# Side-chain edits to a minibinder against a Burkholderiaceae surface antigen domain-containing protein

Target sequence: MLPRPSDPTASPVRPALRAAVTGALGAALLFAAAAPAQAYFDNYLSGTIIGTLNDKEGASLAKSVRTALNDTADGKTVEWTFPAAGRRQQIDGTITPIESKTDKGQPCRRLKSDLKRGSAEEHWSGWFCKQSNGQWKSRQVAD

Starting binder sequence: MSKEKKKKLKKYLSLFSKEEFEEIKQETGGNIYKFGFALKEIISQQSEEDGEEFMDIFEEMLMSQ

Backbone model:
């Protein structure tokens, strides 16, 4: 059984509360804002080429990524194109392994990719490491 | 992506606030793969299995694998 707070005016809520807004309300707003978080995530993806790929486009890109990881020398570029289909504009891309090393006993490769669709253009890079089952998975590797 | 995986993705995303996503987006420079990996790292602090499951679902969502 907890005692009640005995402060009869928690509220000249007041400049001290407003001065604490950045810290305390930031934490409270973070928890209270969990539902808008999914909307933020969806908006983020919808503004990217890679986050808006359909199943066929994504599968085709994944093949080119696997070609880059398995078969392509560092500094050499895999060119990739997915043709226009209906209202979906053509996608042009490049995937280039730019660095290879062993990390935590796994072969790892850093890919750089540029994607274009219509007037949209985006760039990404990341490390992929070959797992014991032979599949490549993205993870962090220290530069 | 199956209905079950979409439901799990929404569950994992609910661990984060809008402000946290915004900070992680800024820290990862708009690189969607680095963004996903940062989320995976945070989820993994609670459960390594959940972090790996999240990352598998996230990559499937992006690449339709």
């Amino acid at each position: 059984m907890l005692p009640r707070p005995s402060d009869p005016t928690a509220s000249p809520v007041r400049p001290a509360l407003r001065a604490a807004v950045t810290g305390a309300l930031g934490a409270a707003l973070l928890f209270a804002a969990a539902a808008p978080a999914q909307a933020y995530f969806d908006n983020y993806l919808s503004g990217t080429i890679i986050g808006t790929l359909n199943d066929k486009e994504g599968a085709s890109l994944a093949k080119s990524v696997r070609t880059a990881l398995n078969d392509t020398a560092d500094g050499k570029t895999v060119e990739w194109t997915f043709p226009a289909a209906g209202r979906r504009q053509q996608i042009d891309g490049t995937i280039t392994p730019i660095e290879s090393k062993t990390d935590k006993g796994q072969p790892c490769r850093r890919l750089k990719s540029d994607l274009k669709r219509g007037s949209a253009e985006e760039h990404w890079s990341g490390w992929f490491c070959k797992q014991s089952n032979g599949q490549w998975k993205s993870r962090q590797v220290a530069d | 992506m199956s209905k079950e995986k979409k439901k799990k993705l929404k569950k994992y995303l609910s661990l984060f606030s809008k402000e946290e996503f915004e900070e992680i987006k800024q820290e990862t420079g708009g690189n969607i793969y680095k963004f996903g990996f940062a989320l995976k790292e945070i989820i993994s602090q609670q459960s390594e299995e959940d972090g790996e499951e999240f990352m598998d679902i996230f990559e499937e969502m992006l690449m339709s694998q």

The target is a surface antigen domain-containing protein from Burkholderiaceae, possibly a single domain of it, and the binder is a 65-residue minibinder with four helices. All structures and binding effects described here are inferred by computation, not observed in experiments.

The site includes a helical stretch of the target bearing the aromatic residues Y40, F41 and Y44. Target I50 and W124 provide further nonpolar surface, as does a helix carrying L61, A62 and V65, while target residues K137 to Q140 form a polar edge. Each design is made from the best one so far, called the parent, and is compared with it.

## The nonpolar surfaces and their rim

The first design carries Y33->N in binder helix 3, where the tyrosine rests against target I50 and W124. The edit is expected to hurt. The variant cannot be placed reliably on the target, but a short polar amide is probably a poor substitute for a ring that covers nonpolar side chains.

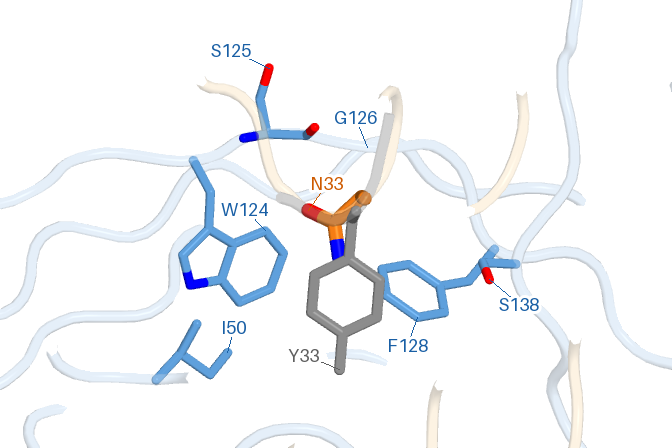
Y33->N is overlaid on the parent's pose near target I50, W124 and F128, with the old side chain gray, the new one orange and target residues blue. The close-ups each come from a single predicted structure, whose polar contacts are dashed; the discussion ignores those that don't recur across predictions.

M63->F alters the binder's C-terminal loop, where methionine meets target L61 and A62. Little change in binding is expected, and the parent stays. The phenylalanine keeps L61 and exchanges A62 for W124, while binder Y33 gains target G126. Trading one nonpolar contact for another may leave the balance even.

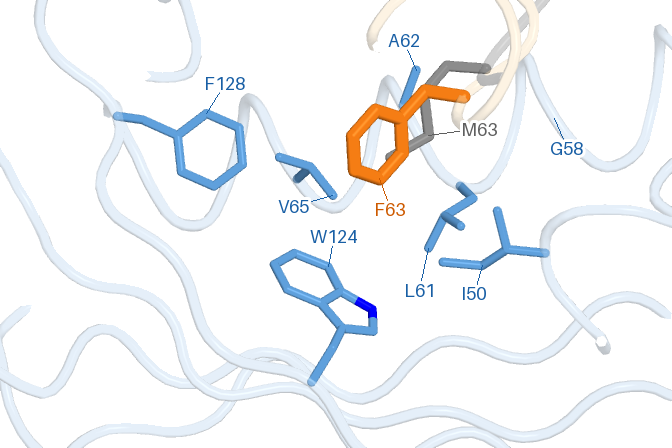
M63->F is shown with target L61, A62, V65 and W124.

F21->N/Q65->A replaces a helix 2 ring that lies against target A37 and Y40, along with a terminal glutamine that only grazes target A62. The pair is expected to hurt greatly. No dependable binding pose emerges. Loss of nonpolar cover at binder position 21 is the likelier cause, although the edits are not separated.

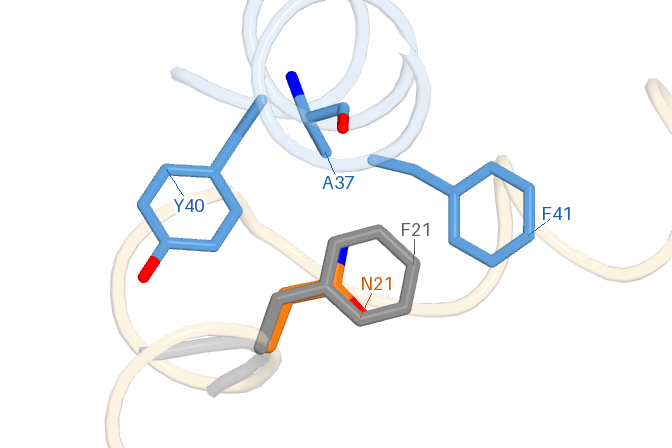
F21->N is overlaid on the parent's pose beside target A37, Y40 and F41.

In helix 3, E41->M changes a binder glutamate that has marginal contact with target Q140. This is expected to hurt. The methionine's contacts are uncertain, though a charged side chain may be better suited to this polar rim.

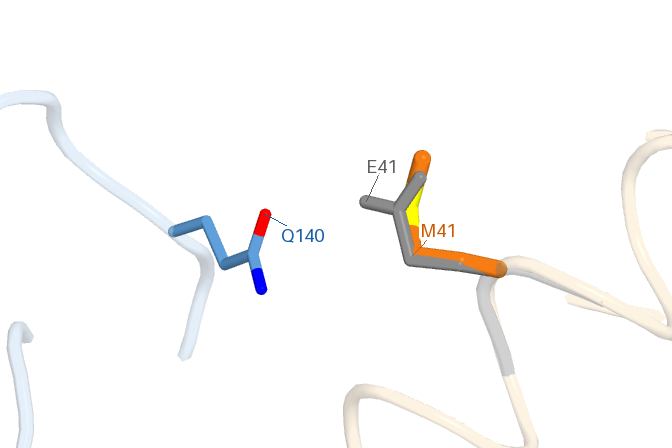
E41->M is overlaid on the parent's pose next to target Q140.

## Around target Y40, F41 and Y44

I32->P/K34->S alters the start of helix 3, where binder I32 contacts target Y44 and L45, and binder K34 brushes target S125. Together the edits are expected to hurt. The resulting pose is unreliable. Proline lacks a backbone amide hydrogen and offers less nonpolar reach than isoleucine, either of which could matter, but the serine may also contribute.

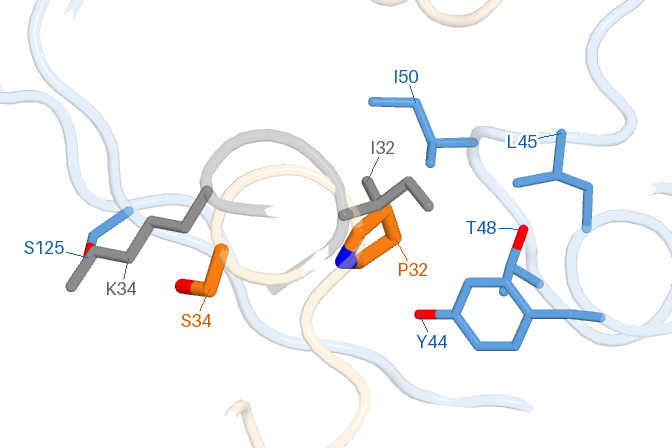
I32->P/K34->S is shown with target Y44, L45, I50 and S125.

The next design is K18->M/F35->W. In the parent, K18 lies along target Y40, and F35 sits against target F41 and Y44. The combination is expected to hurt. Its contacts cannot be assigned with confidence; one possibility is that tryptophan is too bulky for the space beside the target's rings.

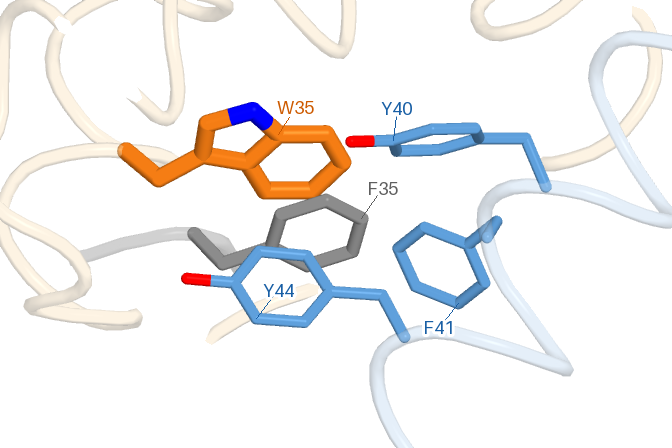
F35->W is shown among target Y40, F41 and Y44.

F35->W/E52->L pairs the same tryptophan with an edit in helix 4, where binder E52 forms a salt bridge with target K137. This pairing is expected to hurt severely, and it too lacks a trustworthy pose. Leucine cannot form the salt bridge, which plausibly explains the larger penalty, but F35->W is never tested alone.

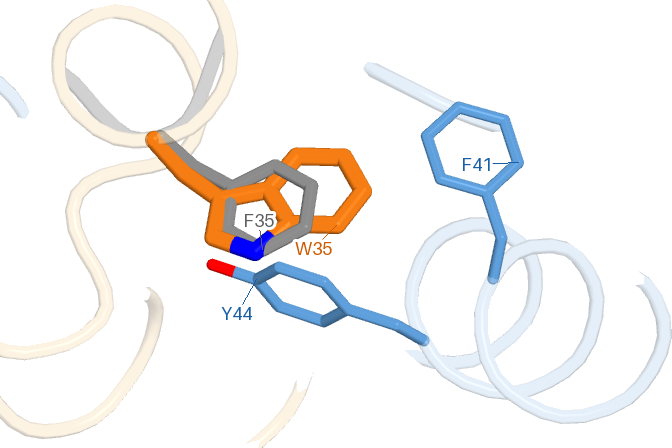
F35->W is overlaid on the parent's pose against target F41 and Y44.

## Binder helix 2 and the periphery

E19->F changes a helix 2 glutamate that makes no persistent contact with the target. The substitution is expected to hurt. The variant has no settled pose, and the contacts do not explain the result. In general, replacing a surface charge with an exposed ring can be unfavorable for a small helical protein.

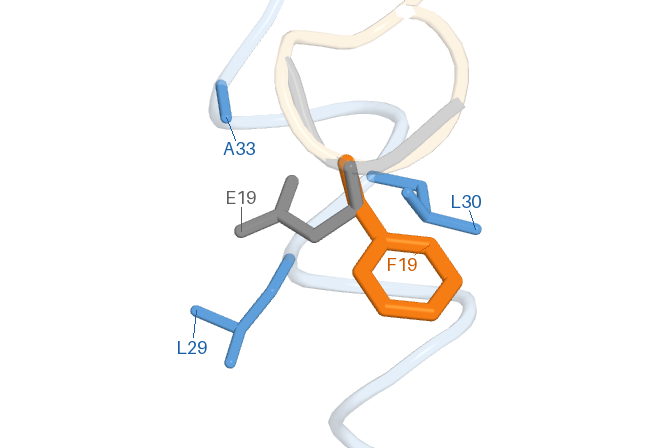
E19->F is overlaid on the parent's pose, with target L29, L30 and A33.

F21->L/Q65->E changes the binder ring that meets target A37 and Y40, and the glutamine at the fringe of target A62. These edits are expected to hurt. Placement is again uncertain. The penalty is milder than for F21->N/Q65->A, consistent with leucine preserving some nonpolar contact, although the designs also differ at position 65.

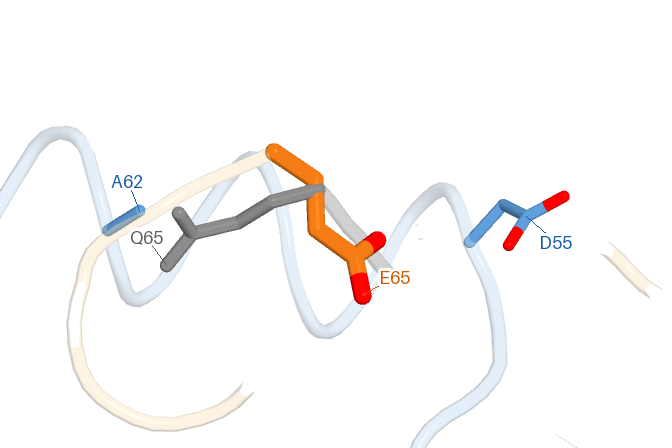
Q65->E is shown with target D55 and A62.

E20->K reverses the charge of a helix 2 residue with no lasting target contact. It is expected to help, and this design becomes the parent. The lysine makes no stable contact either. Elsewhere, hydrogen bonds form from binder E22 to target Y40 and from binder N31 to the target S125 side chain. Binder G30 loses its backbone hydrogen bond to target Y44, and binder I32 loses target L45. The benefit is therefore probably indirect, perhaps arising from the binder's own charge balance.

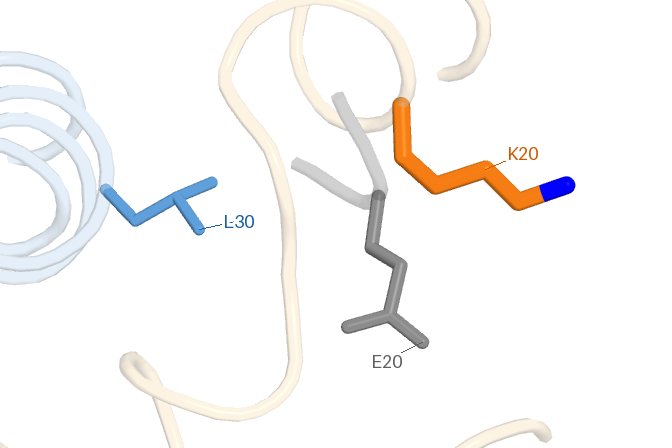
E20->K is shown with target L30.

## The nonpolar center, from target F41 to I50

F35->M replaces the binder ring that contacts target F41 and Y44. This single edit is expected to hurt substantially. No reliable pose remains. With both tryptophan-containing designs also faring poorly, the position seems to favor the size and flat shape of phenylalanine, beyond nonpolar character alone.

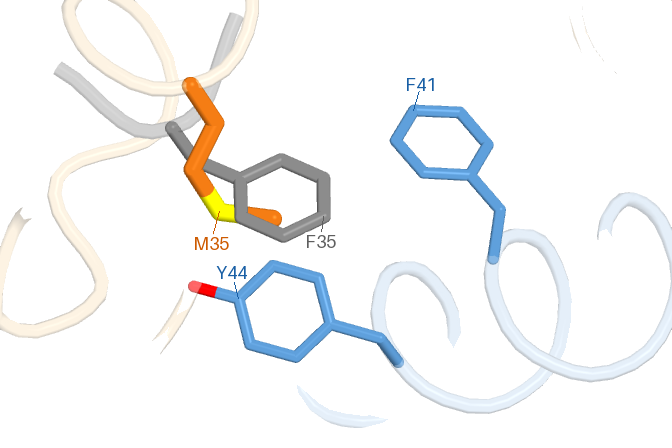
F35->M is shown beside target F41 and Y44.

In L9->M/I32->V, the helix 1 leucine only skims target Q38 and F41, while the isoleucine contacts target Y44 and I50 in the current parent. The pair is expected to help greatly, and both edits are carried forward. Binder M9 now rests on target F41, and binder V32 meets target I50 and W124, although binder M61 loses target L45. Methionine's reach and valine's compactness may both improve the fit, but their contributions cannot be separated.

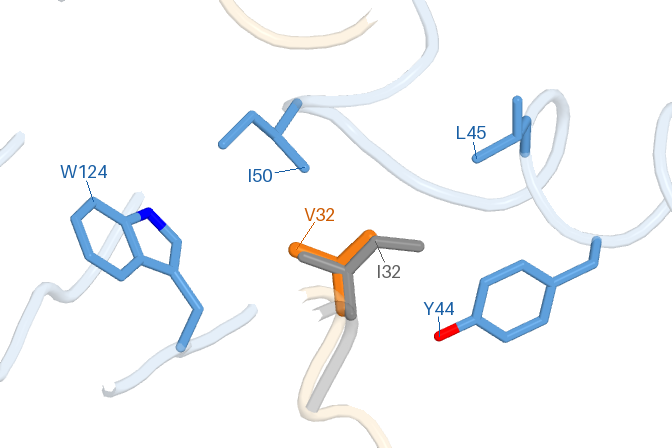
I32->V is shown with target Y44, L45, I50 and W124.

F21->M edits the binder residue now lying against target A37, Y40 and F41. The change is expected to help and joins the parent. Methionine keeps the same partners, while binder M9 loses target F41 and binder V32 loses target W124, so added contacts do not account for the gain. A flexible, unbranched nonpolar chain may fit here more easily than a rigid ring, branched leucine or polar asparagine.

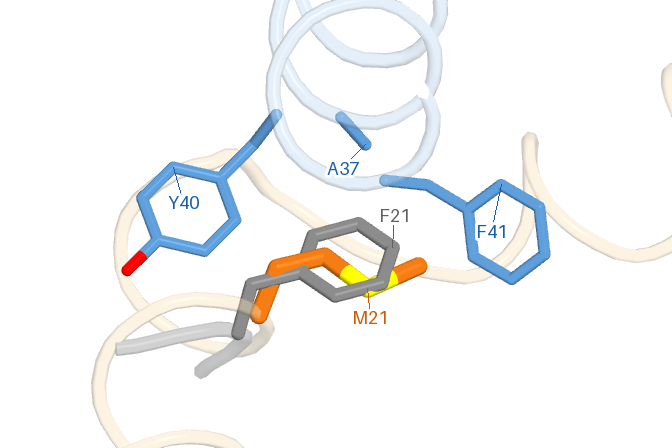
F21->M is shown against target A37, Y40 and F41.

L13->H/E41->Q changes a helix 1 leucine that contacts target Q38 and F41, and a binder glutamate that now has no consistent target partner. The design is expected to hurt binding badly. Its position on the target is unresolved. A polar histidine beside target F41 is a plausible cause, though the earlier E41->M result suggests that losing the glutamate could also cost something.

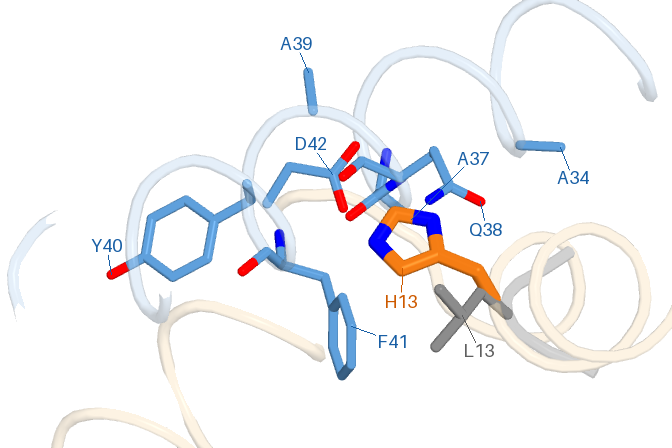
L13->H is overlaid on the parent's pose near target A37, Q38, F41 and D42.

## Binder helix 4 and the C-terminal loop

M55->R/M63->R replaces two binder methionines: M55 lightly contacts target S138, and M63 lies against target L61, A62 and V65. The arginines are expected to hurt considerably. Binder R55 hydrogen bonds to the backbone of target S138 but presses against target K137, bringing positive charges together. Binder R63 leaves the nonpolar patch and only grazes target G58. Repulsion and lost packing probably outweigh both the new bond and a restored one between binder G30 and target Y44.

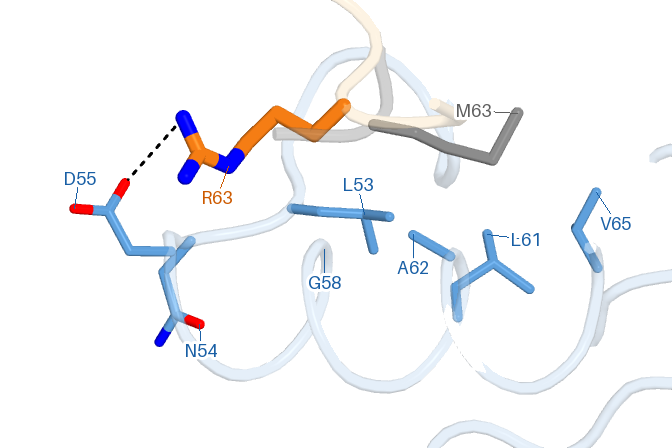
M63->R is shown with target G58, L61, A62 and V65.

F58->Y/S64->P alters a helix 4 ring that contacts target F41 and L45, and a loop serine that skims target D55, G58, A59 and A62. These edits are expected to help, and both are kept. Binder Y58 retains the ring's partners, binder P64 lightly contacts target N54, D55, G58 and A59, and binder E59 loses its hydrogen bond to the target S138 side chain. The contacts offer no clear explanation. Proline may steady the loop, but neither edit is tested alone.

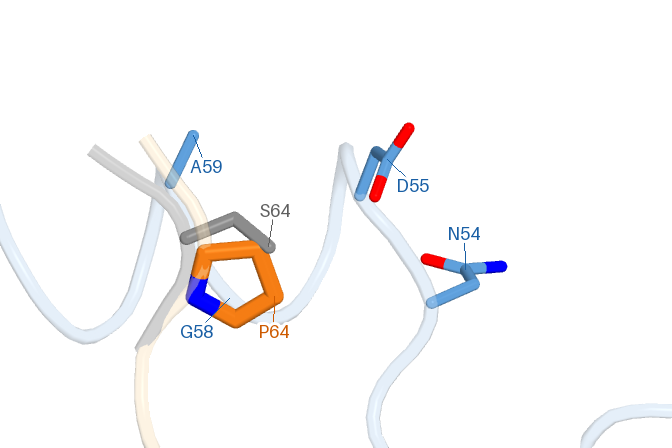
S64->P is shown near target N54, D55, G58 and A59.

## The edges near target P36 and S138

K18->E reverses the charge of a binder residue lying along target P36 and Y40. It is expected neither to help nor to hurt appreciably, and the parent is retained. The glutamate keeps Y40 but loses P36, while binder V32 gains target Y44. The contact may depend more on the side chain's carbon stem than on its charge.

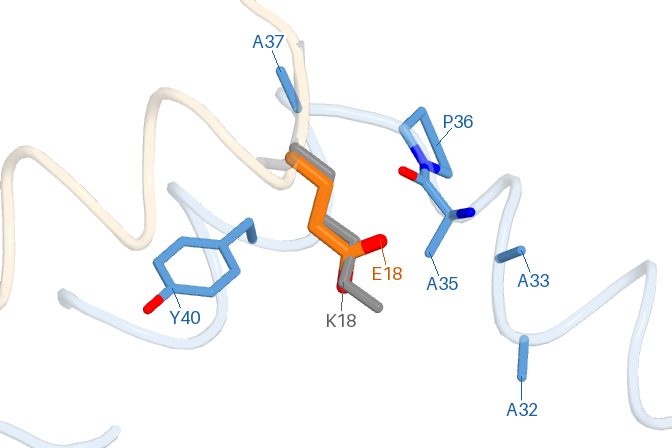
K18->E is shown with target P36, A37 and Y40.

F37->H changes a helix 3 ring that lies across target S138, R139 and Q140. Predicted binding is essentially unchanged, so the edit is not kept. Histidine preserves those contacts and adds a hydrogen bond to target S138. That bond may only repay the cost of removing water from a more polar ring.

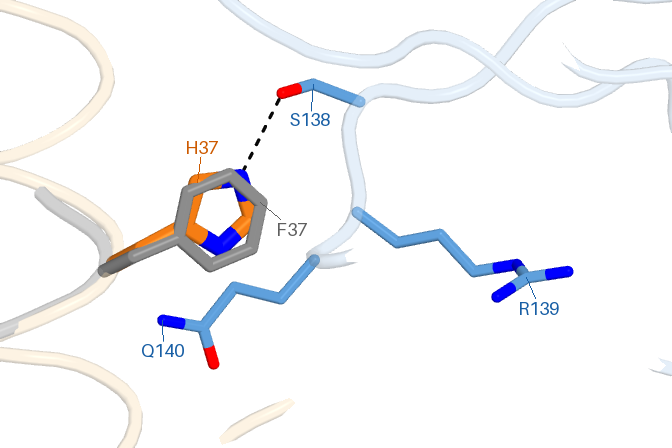
F37->H is shown against target S138, R139 and Q140.

## The whole interface

The best design overall carries L9->M/E20->K/F21->M/I32->V/F58->Y/S64->P. Relative to the starting binder, these edits are expected to help greatly, and the interface is modelled with confidence. It again includes the contacts of binder M9 with target F41 and binder V32 with target W124.

Final binder sequence: MSKEKKKKMKKYLSLFSKEKMEEIKQETGGNVYKFGFALKEIISQQSEEDGEEFMDIYEEMLMPQ

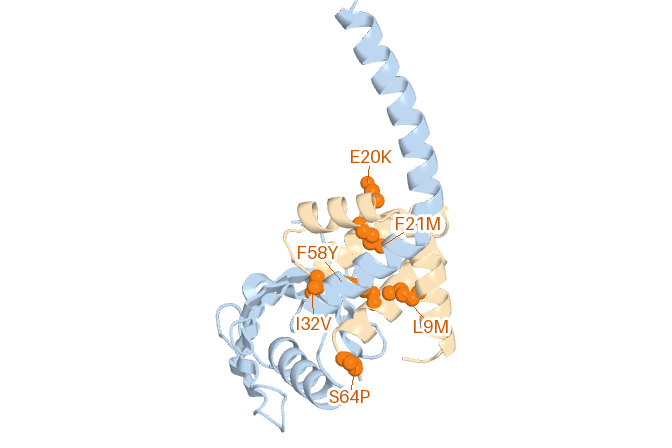
The final complex is shown with the target pale blue, the binder pale orange and the side chains that differ from the start as orange spheres.

The predictions favor a binder that surrounds target F41 with nonpolar and aromatic side chains, here M9, L13, M21, F35, L39, Y58 and M61. Shape appears to matter position by position, since methionine is preferred to phenylalanine at binder position 21 and the reverse holds strongly at 35. Near target W124, the favored binder has a compact nonpolar residue at 32, an aromatic ring at 33, and N31 hydrogen bonded to target S125. Binder position 63 suits a large nonpolar side chain, either methionine or phenylalanine, against target L61.

At the polar edge, the predictions favor keeping binder E52 and D56 paired with target K137 and retaining binder E41. Binder position 37 accepts phenylalanine or histidine, and position 18 accepts lysine or glutamate. Residues without direct contacts also count, with binder E19 and K20 preferred. The predictions argue against polar replacements in the nonpolar center and, on the evidence of paired edits only, against tryptophan at binder position 35, proline at 32, arginine at 63 and positive charge beside target K137.